# Mutating a nanobody against a NusA-like factor

The target is the NusA-like transcription termination signal-binding factor from Candidatus Pacearchaeota.

Target sequence: MVRVIDQVLMRYLNLFGKISRVDVKDCFIFNNKIVFAVPRNKLSLAVGENGRNVRKASDLLPRKVKVIALPRDESEAKWFLLSITHPTEFKNLEITGDEMIITTTGMKNKAELMGRNKARMKELQSVVKQYFNKGLRII

Starting nanobody, numbered sequentially rather than by an antibody scheme: EVQLVESGGGLVQAGGSLRLSCVASGIDIENFVLAWYRQPPGNERDWVATIEGTTPRYADSVKGRFTVSRDNAKNTLYLQMNSLEPEDTATYYCWDMNRMIWGQGTLVTVSS

Folding the sequences together gives this model.
């Protein structure tokens, strides 16, 4: 596994795969949660009846678990990023050349998206690079 | 096939009330984050309200006037809209945030 954090994330991905019986496609950290990305048609199965799989994974792992759908393509980028940043909202997403630009509702909203020491922004930049091969700016 | 279907829109005078429903089929809504968005004529979709579990969040423009709720047994998301204003005129959409699935929308027109 070549990504620096992949040994730990691979363990999380394998565990959730066993719990859910779903081929979990990706795993990353955002805002101190473990985010699992699955095919849209497998999301209900991954979560389990009454959320039992998410609760079991959250009990066994060092962070709370969130399960989201993979985006079909770049046209779903705004909604994909909103599913990741929830409960923090943002106003709009513009795609220009080799970067994406989040427009915030003001300084408080921007600070929430950036996180302490820009931690959330850096996590989100990594996701945008991985999924869309683009940079990310927050204005 | 998985669908979200909104209903309850219509024409109402300012100050009036409407209750919107969003019925899910082919999926259950329990354990998922659901939201209402609205698209005023000629504008982009704006966030209105979100519900996670039983915890609602609201846009400032509707806080105190709108109430979002869910009935998991009926697989239905609700939006109670009170004290409607002409600025509330829009097509209202429900959205399953986790699955990124939209409904087809229901038109609300608030006349002065």
């Amino acid at each position: 596994m070549v990504r620096v954090i992949d040994q730990v994330l691979m363990r999380y991905l394998n565990l959730f795969g066993k719990i859910s019986r779903v081929d979990v496609k990706d795993c990353f950290i955002f805002n101190n949660k473990i985010v699992f990305a699955v095919p849209r048609n497998k999301l209900s199965l991954a979560v389990g009846e009454n959320g039992r799989n998410v609760r079991k994974a959250s009990d066994l792992l060092p962070r709370k678990v969130k399960v989201i759908a993979l985006p079909r393509d770049e046209s779903e980028a705004k909604w994909f990023l909103l599913s990741i940043t929830h409960p923090t909202e943002f106003k709009n997403l513009e795609i220009t050349g080799d970067e994406m630009i989040i427009t915030t509702t003001g300084m408080k909203n921007k600070a929430e998206l950036m996180g302490r020491n820009k931690a959330r922004m850096k996590e989100l930049q990594s996701v945008v690079k991985q999924y869309f091969n683009k940079g990310l700016r927050i204005i | 096939e998985v669908q979200l279907v909104e209903s309850g829109g219509g024409l109402v005078q300012a100050g009036g009330s409407l209750r919107l429903s969003c019925v899910a089929s082919g999926i259950d809504i329990e354990n998922f984050v659901l939201a209402w968005y609205r698209q005023p004529p000629g504008n982009e979709r704006d966030w209105v309200a979100t519900i996670e579990g039983t915890t609602p969040r609201y846009a400032d423009s509707v806080k105190g006037r709108f109430t979002v709720s869910r009935d998991n047994a009926k697989n239905t998301l609700y939006l109670q809209m009170n004290s409607l204003e002409p600025e509330d005129t829009a097509t209202y959409y429900c959205w399953d945030m986790n699955r990124m699935i939209w409904g087809q929308g229901t038109l609300v027109t608030v006349s002065s």

All structures and binding effects here are computed predictions, not measurements.

## CDR1 and CDR3 around target L43

Trial 1 changes F to Y at position 32 of the binder, a CDR1 ring resting on target L43 and V47. The mutation leaves the predicted hold on the target tighter, and this variant becomes the working design. Y32 touches the same two residues, so the hydrophobic contact survives, though no new contact explains the gain.

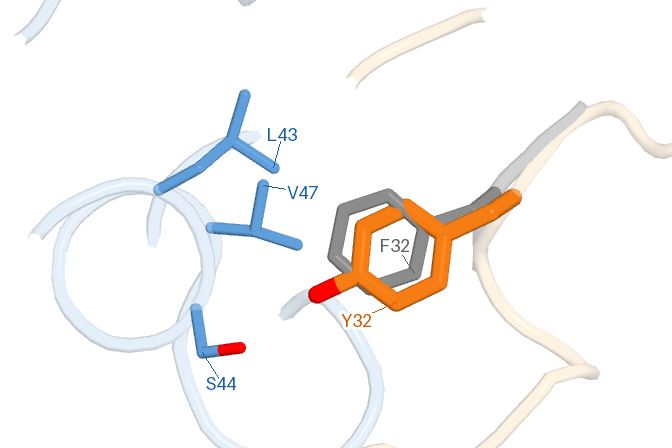
F to Y at position 32, with the old side chain gray, the new one orange, and target L43, S44 and V47 blue. Throughout, dashed lines are the polar contacts of just the one model drawn; a bond that most other predictions lack is treated as absent in the text.

Trial 2 changes N to M at position 98 in CDR3. N98 touches target L43, hydrogen bonds to the V67 backbone and pairs backbone to backbone with A69. With this mutation, the binder is expected to bind far less avidly, so N98 stays. The variant cannot be placed reliably on the target. Methionine lacks the amide that probably pins this loop to the target strand.

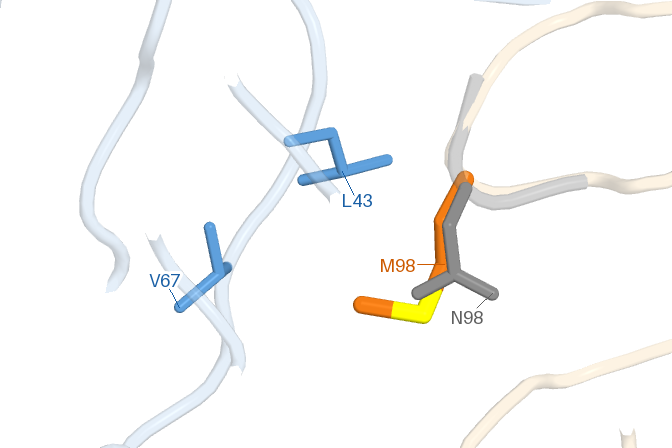
N to M at position 98, beside target L43 and V67.

Trial 3 changes R to N at position 99. R99 lies against target L43 and hydrogen bonds to S44 and, through its own backbone, to R40. Predicted binding is down against the working design, which keeps R99. N99 holds on to R40 and L43, and binder M100 picks up a contact with R40, but the S44 bond disappears. The shorter side chain likely cannot reach it.

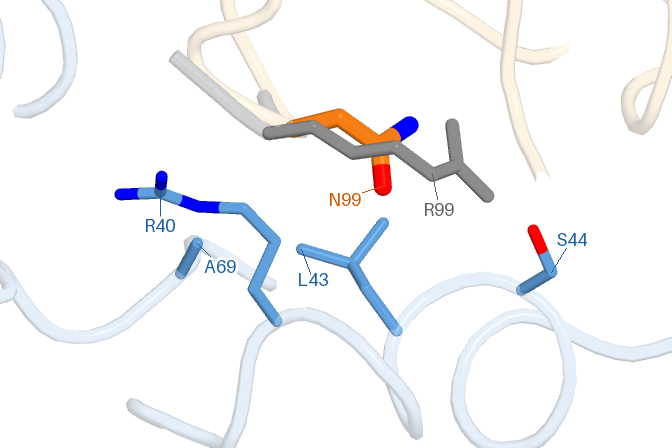
R to N at position 99, with target R40, L43, S44 and A69.

## CDR2 and CDR3 along target W79 to P87

Trial 4 changes R to N at position 57 in CDR2, where arginine leans on target P87 and hydrogen bonds to its backbone. In this variant, the modelled hold is much weaker, and R57 stays. No dependable complex emerges. Asparagine can donate hydrogen bonds too, so the missing ingredient may be reach or positive charge.

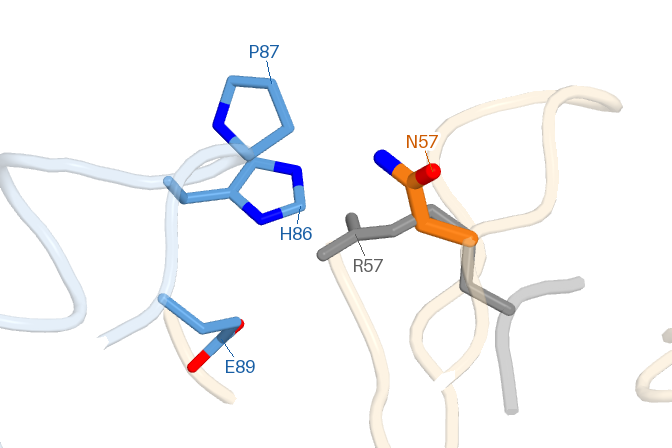
R to N at position 57, near target H86, P87 and E89.

Trial 5 changes M to I at position 100, a CDR3 residue nestled among target A69, P71, W79 and F80. The swap leaves the predicted hold far looser and is dropped. The binding geometry becomes uncertain. Both residues are hydrophobic, which points to shape: isoleucine branches near the backbone, while methionine can bend between its neighbors.

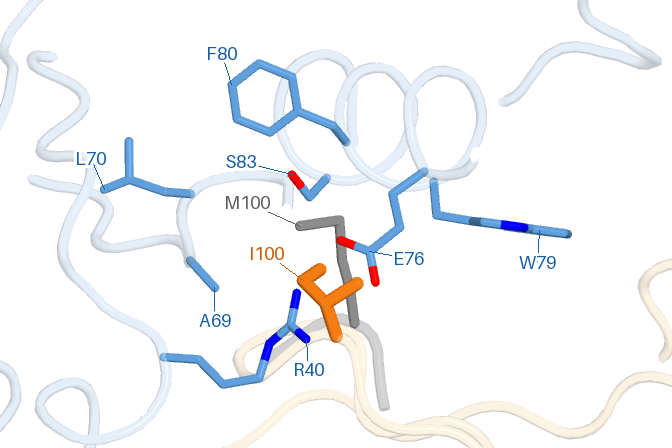
M to I at position 100, overlaid on the earlier pose with target A69, W79 and F80.

Trial 6 changes R to S at position 57, replacing the partner of target P87. With serine, the binder is predicted to bind much less avidly, so arginine remains. There is no trustworthy pose to inspect, but a small hydroxyl side chain probably cannot span the gap that arginine crosses.

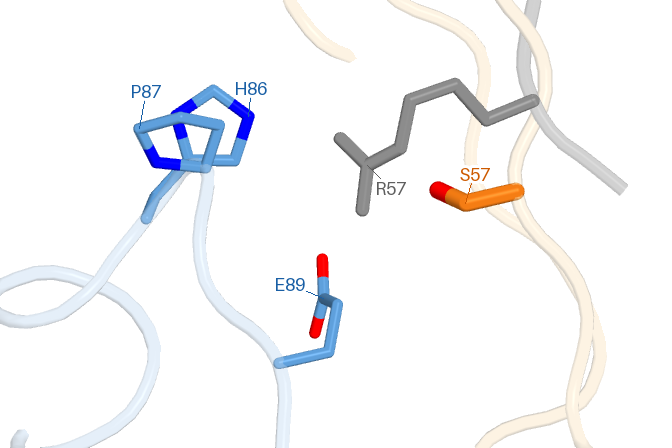
R to S at position 57, near target H86, P87 and E89.

Trial 7 combines E to L at position 52 with M to K at position 97. Binder E52 touches and hydrogen bonds to target H86, while M97 rests on S83 and H86. Computed binding is sharply down, and neither mutation is kept. The binder finds no convincing placement. Losing a carboxylate or burying a lysine could each hurt, and this trial cannot separate them.

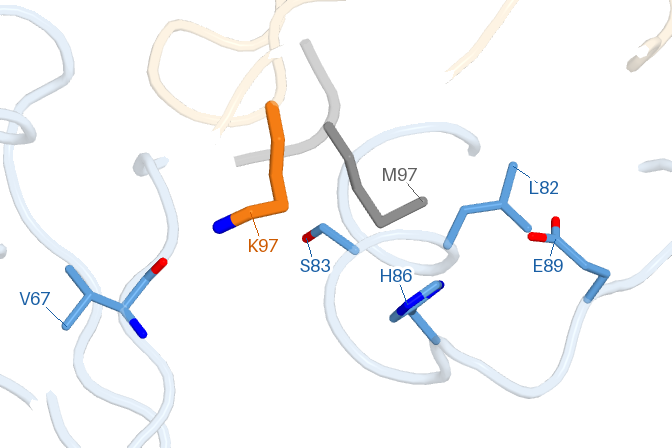
M to K at position 97, overlaid on the earlier pose with target L82, S83 and H86.

Trial 8 pairs E to V at position 52 with R to A at position 57, the CDR2 residues that bond to target H86 and P87. In this variant, the predicted hold is far weaker, and both mutations are discarded. Its contacts cannot be read reliably. Neither new side chain offers a charge or a hydrogen bond, a plausible cost, though each one's share is unknown.

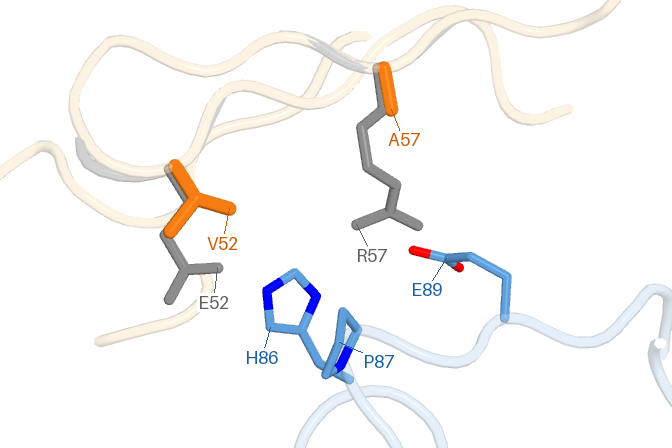
E to V at position 52 and R to A at position 57, overlaid on the earlier pose with target H86, P87 and E89.

## Target V47 and the surface around H86

Trial 9 changes Y to E at position 32, the ring covering target L43 and V47. This leaves the modelled hold much looser, so Y32 stays. No clear binding mode remains. Glutamate likely pays to shed water beside two aliphatic side chains that offer its charge nothing in return.

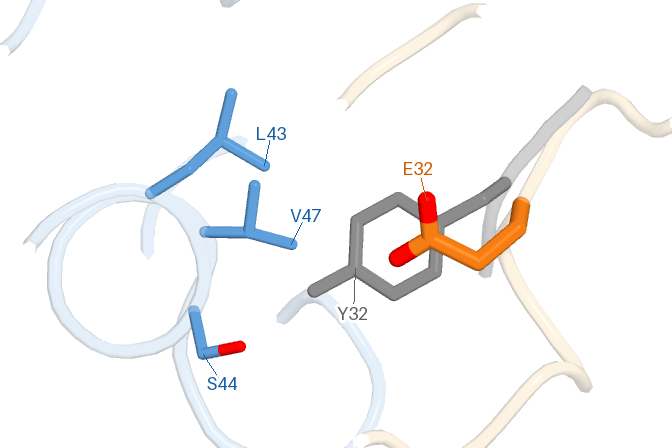
Y to E at position 32, overlaid on the earlier pose with target L43, S44 and V47.

Trial 10 changes E to R at position 52, next to target H86. With the charge reversed, the binder is expected to bind far less avidly, and E52 is retained. The pose is unresolved, but this single mutation shows that position 52 is sensitive on its own. A longer, positive side chain may crowd the site or meet unfavorable charges.

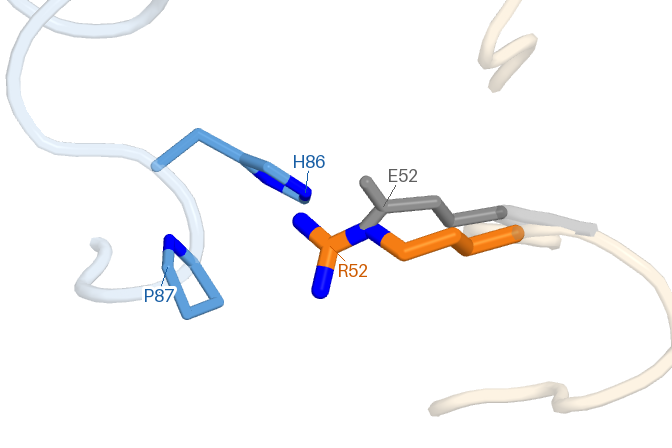
E to R at position 52, overlaid on the earlier pose with target H86 and P87.

Trial 11 combines R to I at position 57, on target P87, with M to W at position 100, among target A69, P71, W79 and F80. Predicted binding falls steeply, and the working design stands. No credible complex is available to apportion the loss. Isoleucine gives up arginine's polar tip, and tryptophan may be too bulky for the methionine site.

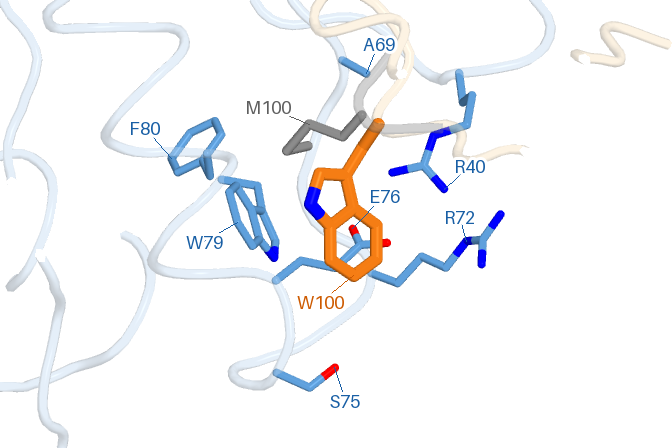
M to W at position 100, overlaid on the earlier pose with target R40, A69, W79 and F80.

Trial 12 changes R to G at position 57, the side chain that reaches target P87. In the glycine variant, the computed hold is much weaker, so R57 stays. Placement is again uncertain. Together with asparagine and serine, this suggests that arginine's long, charged arm is what counts.

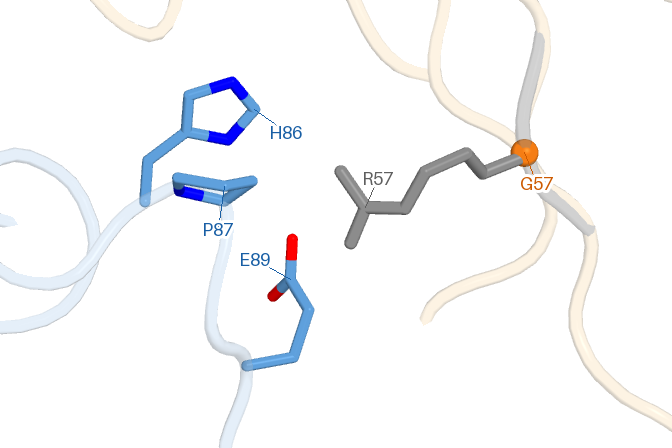
R to G at position 57, overlaid on the earlier pose with target H86, P87 and E89.

Trial 13 changes M to S at position 97, which lies against target S83 and H86. The mutation leaves the predicted hold far looser and is set aside. Without a reliable pose, the contacts cannot say why. One possibility is that a hydroxyl is poorly satisfied in this spot.

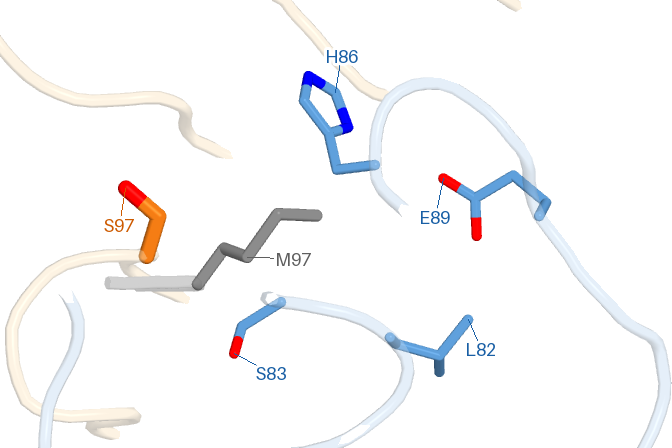
M to S at position 97, overlaid on the earlier pose with target L82, S83 and H86.

Trial 14 changes M to P at position 100, in the patch formed by target A69, P71, W79 and F80. With proline, the binder is predicted to bind much less avidly, and M100 stays. No well-defined complex results. Proline lacks methionine's flexible reach and may also distort the CDR3 backbone.

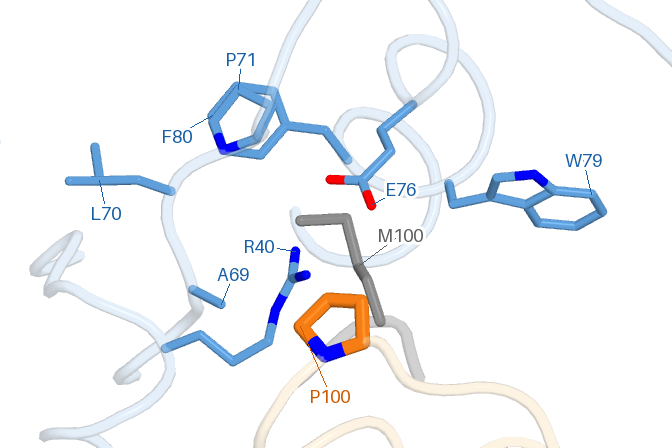
M to P at position 100, overlaid on the earlier pose with target A69, P71, W79 and F80.

## CDR1 by the target N50 loop, and CDR3 by S83

Trial 15 combines N to W at position 31 with R to T at position 99. Binder N31 touches target N50, while R99 contacts R40, L43 and S44. Predicted binding is strongly up, and both mutations enter the working design.

W31 spreads across target N50, G51 and R55 and hydrogen bonds to both the side chain and backbone of N50. Binder D28 also gains a bond to that backbone. T99 keeps R40 and L43 but loses S44, just as N99 did. That makes the broad indole ring the likelier source of the gain, although neither mutation is tested alone.

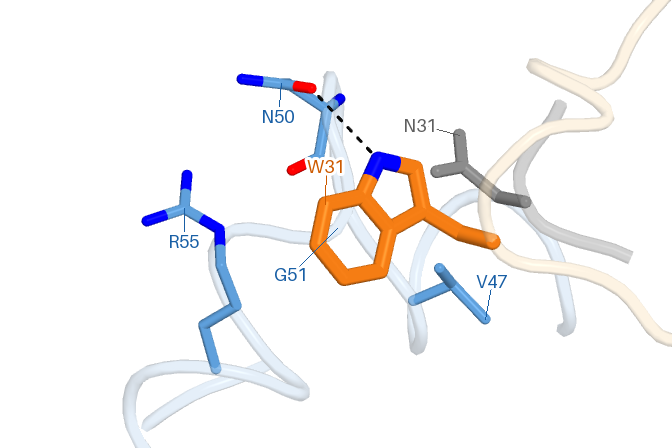
N to W at position 31, with target V47, N50, G51 and R55.

Trial 16 changes Y to G at position 32, still seated on target L43 and V47. In this variant, the modelled hold is far weaker, so tyrosine remains. The binder has no dependable placement. As with glutamate, losing the ring's hydrophobic cover is the probable cause, even with W31 next door.

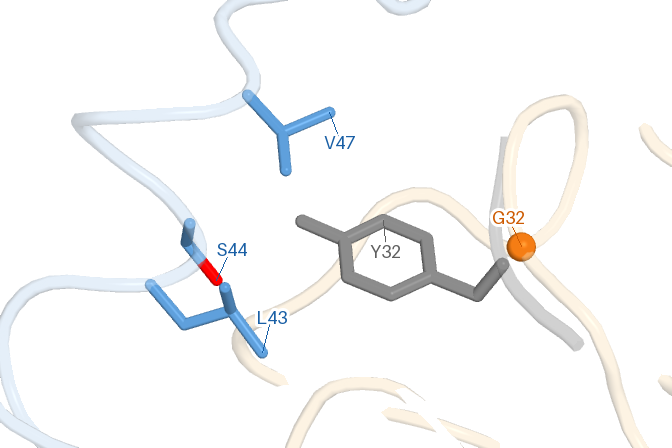
Y to G at position 32, beside target L43, S44 and V47.

Trial 17 changes M to A at position 97, the contact with target S83 and H86. This leaves the predicted hold tighter, and A97 is carried forward. Alanine only grazes those two residues, but its surroundings shift. Binder Y37 and T50 gain hydrogen bonds to target H86, while E52 loses its bond and V33 its contact there. Binder D28 also settles against target N50.

A small side chain may let H86 find better partners. Serine is small too, so its opposite result could reflect its polarity, or the absence of W31 and T99 in that trial.

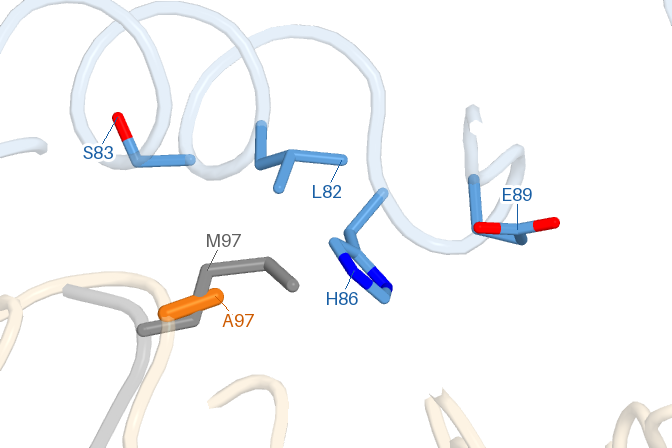
M to A at position 97, with target L82, S83, H86 and E89.

## The whole interface

The best design carries Y32, W31, T99 and A97, and is predicted to bind far better than the start, with a confidently modelled interface.

Final sequence: EVQLVESGGGLVQAGGSLRLSCVASGIDIEWYVLAWYRQPPGNERDWVATIEGTTPRYADSVKGRFTVSRDNAKNTLYLQMNSLEPEDTATYYCWDANTMIWGQGTLVTVSS

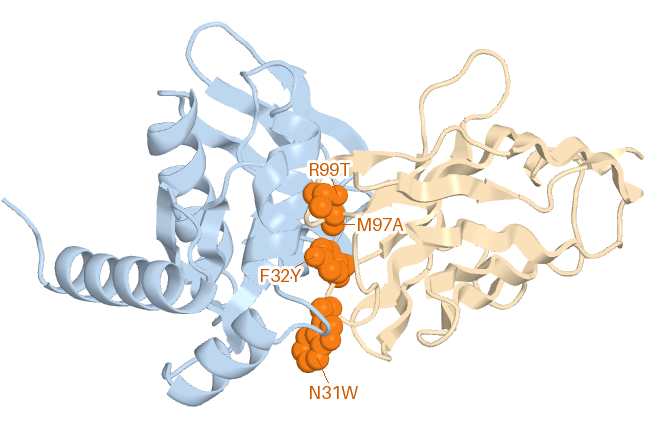
The final complex, with the target pale blue, the binder pale orange and the side chains that differ from the start as orange spheres.

In CDR1, the predictions favor aromatic rings: tyrosine at position 32 over target L43 and V47 and, probably, tryptophan at 31 against the N50 loop. In CDR2 they favor keeping E52 and R57, which in the final model both touch target P87 and form salt bridges with K33 and E112, respectively.

In CDR3 they favor asparagine at 98 to bond with the target strand, flexible methionine at 100 against W79 and F80, and small, nonpolar alanine at 97, at least in this background. Position 99 keeps its backbone bond to target R40 with each side chain tried, though asparagine alone lowers predicted binding. Binder Y37, W95 and W102 also contact target W79, but are untested.

The predictions argue against removing the ring at 32, reversing the charge at 52, shortening R57, placing serine at 97 or methionine at 98, and putting a branched, bulky or rigid residue at 100.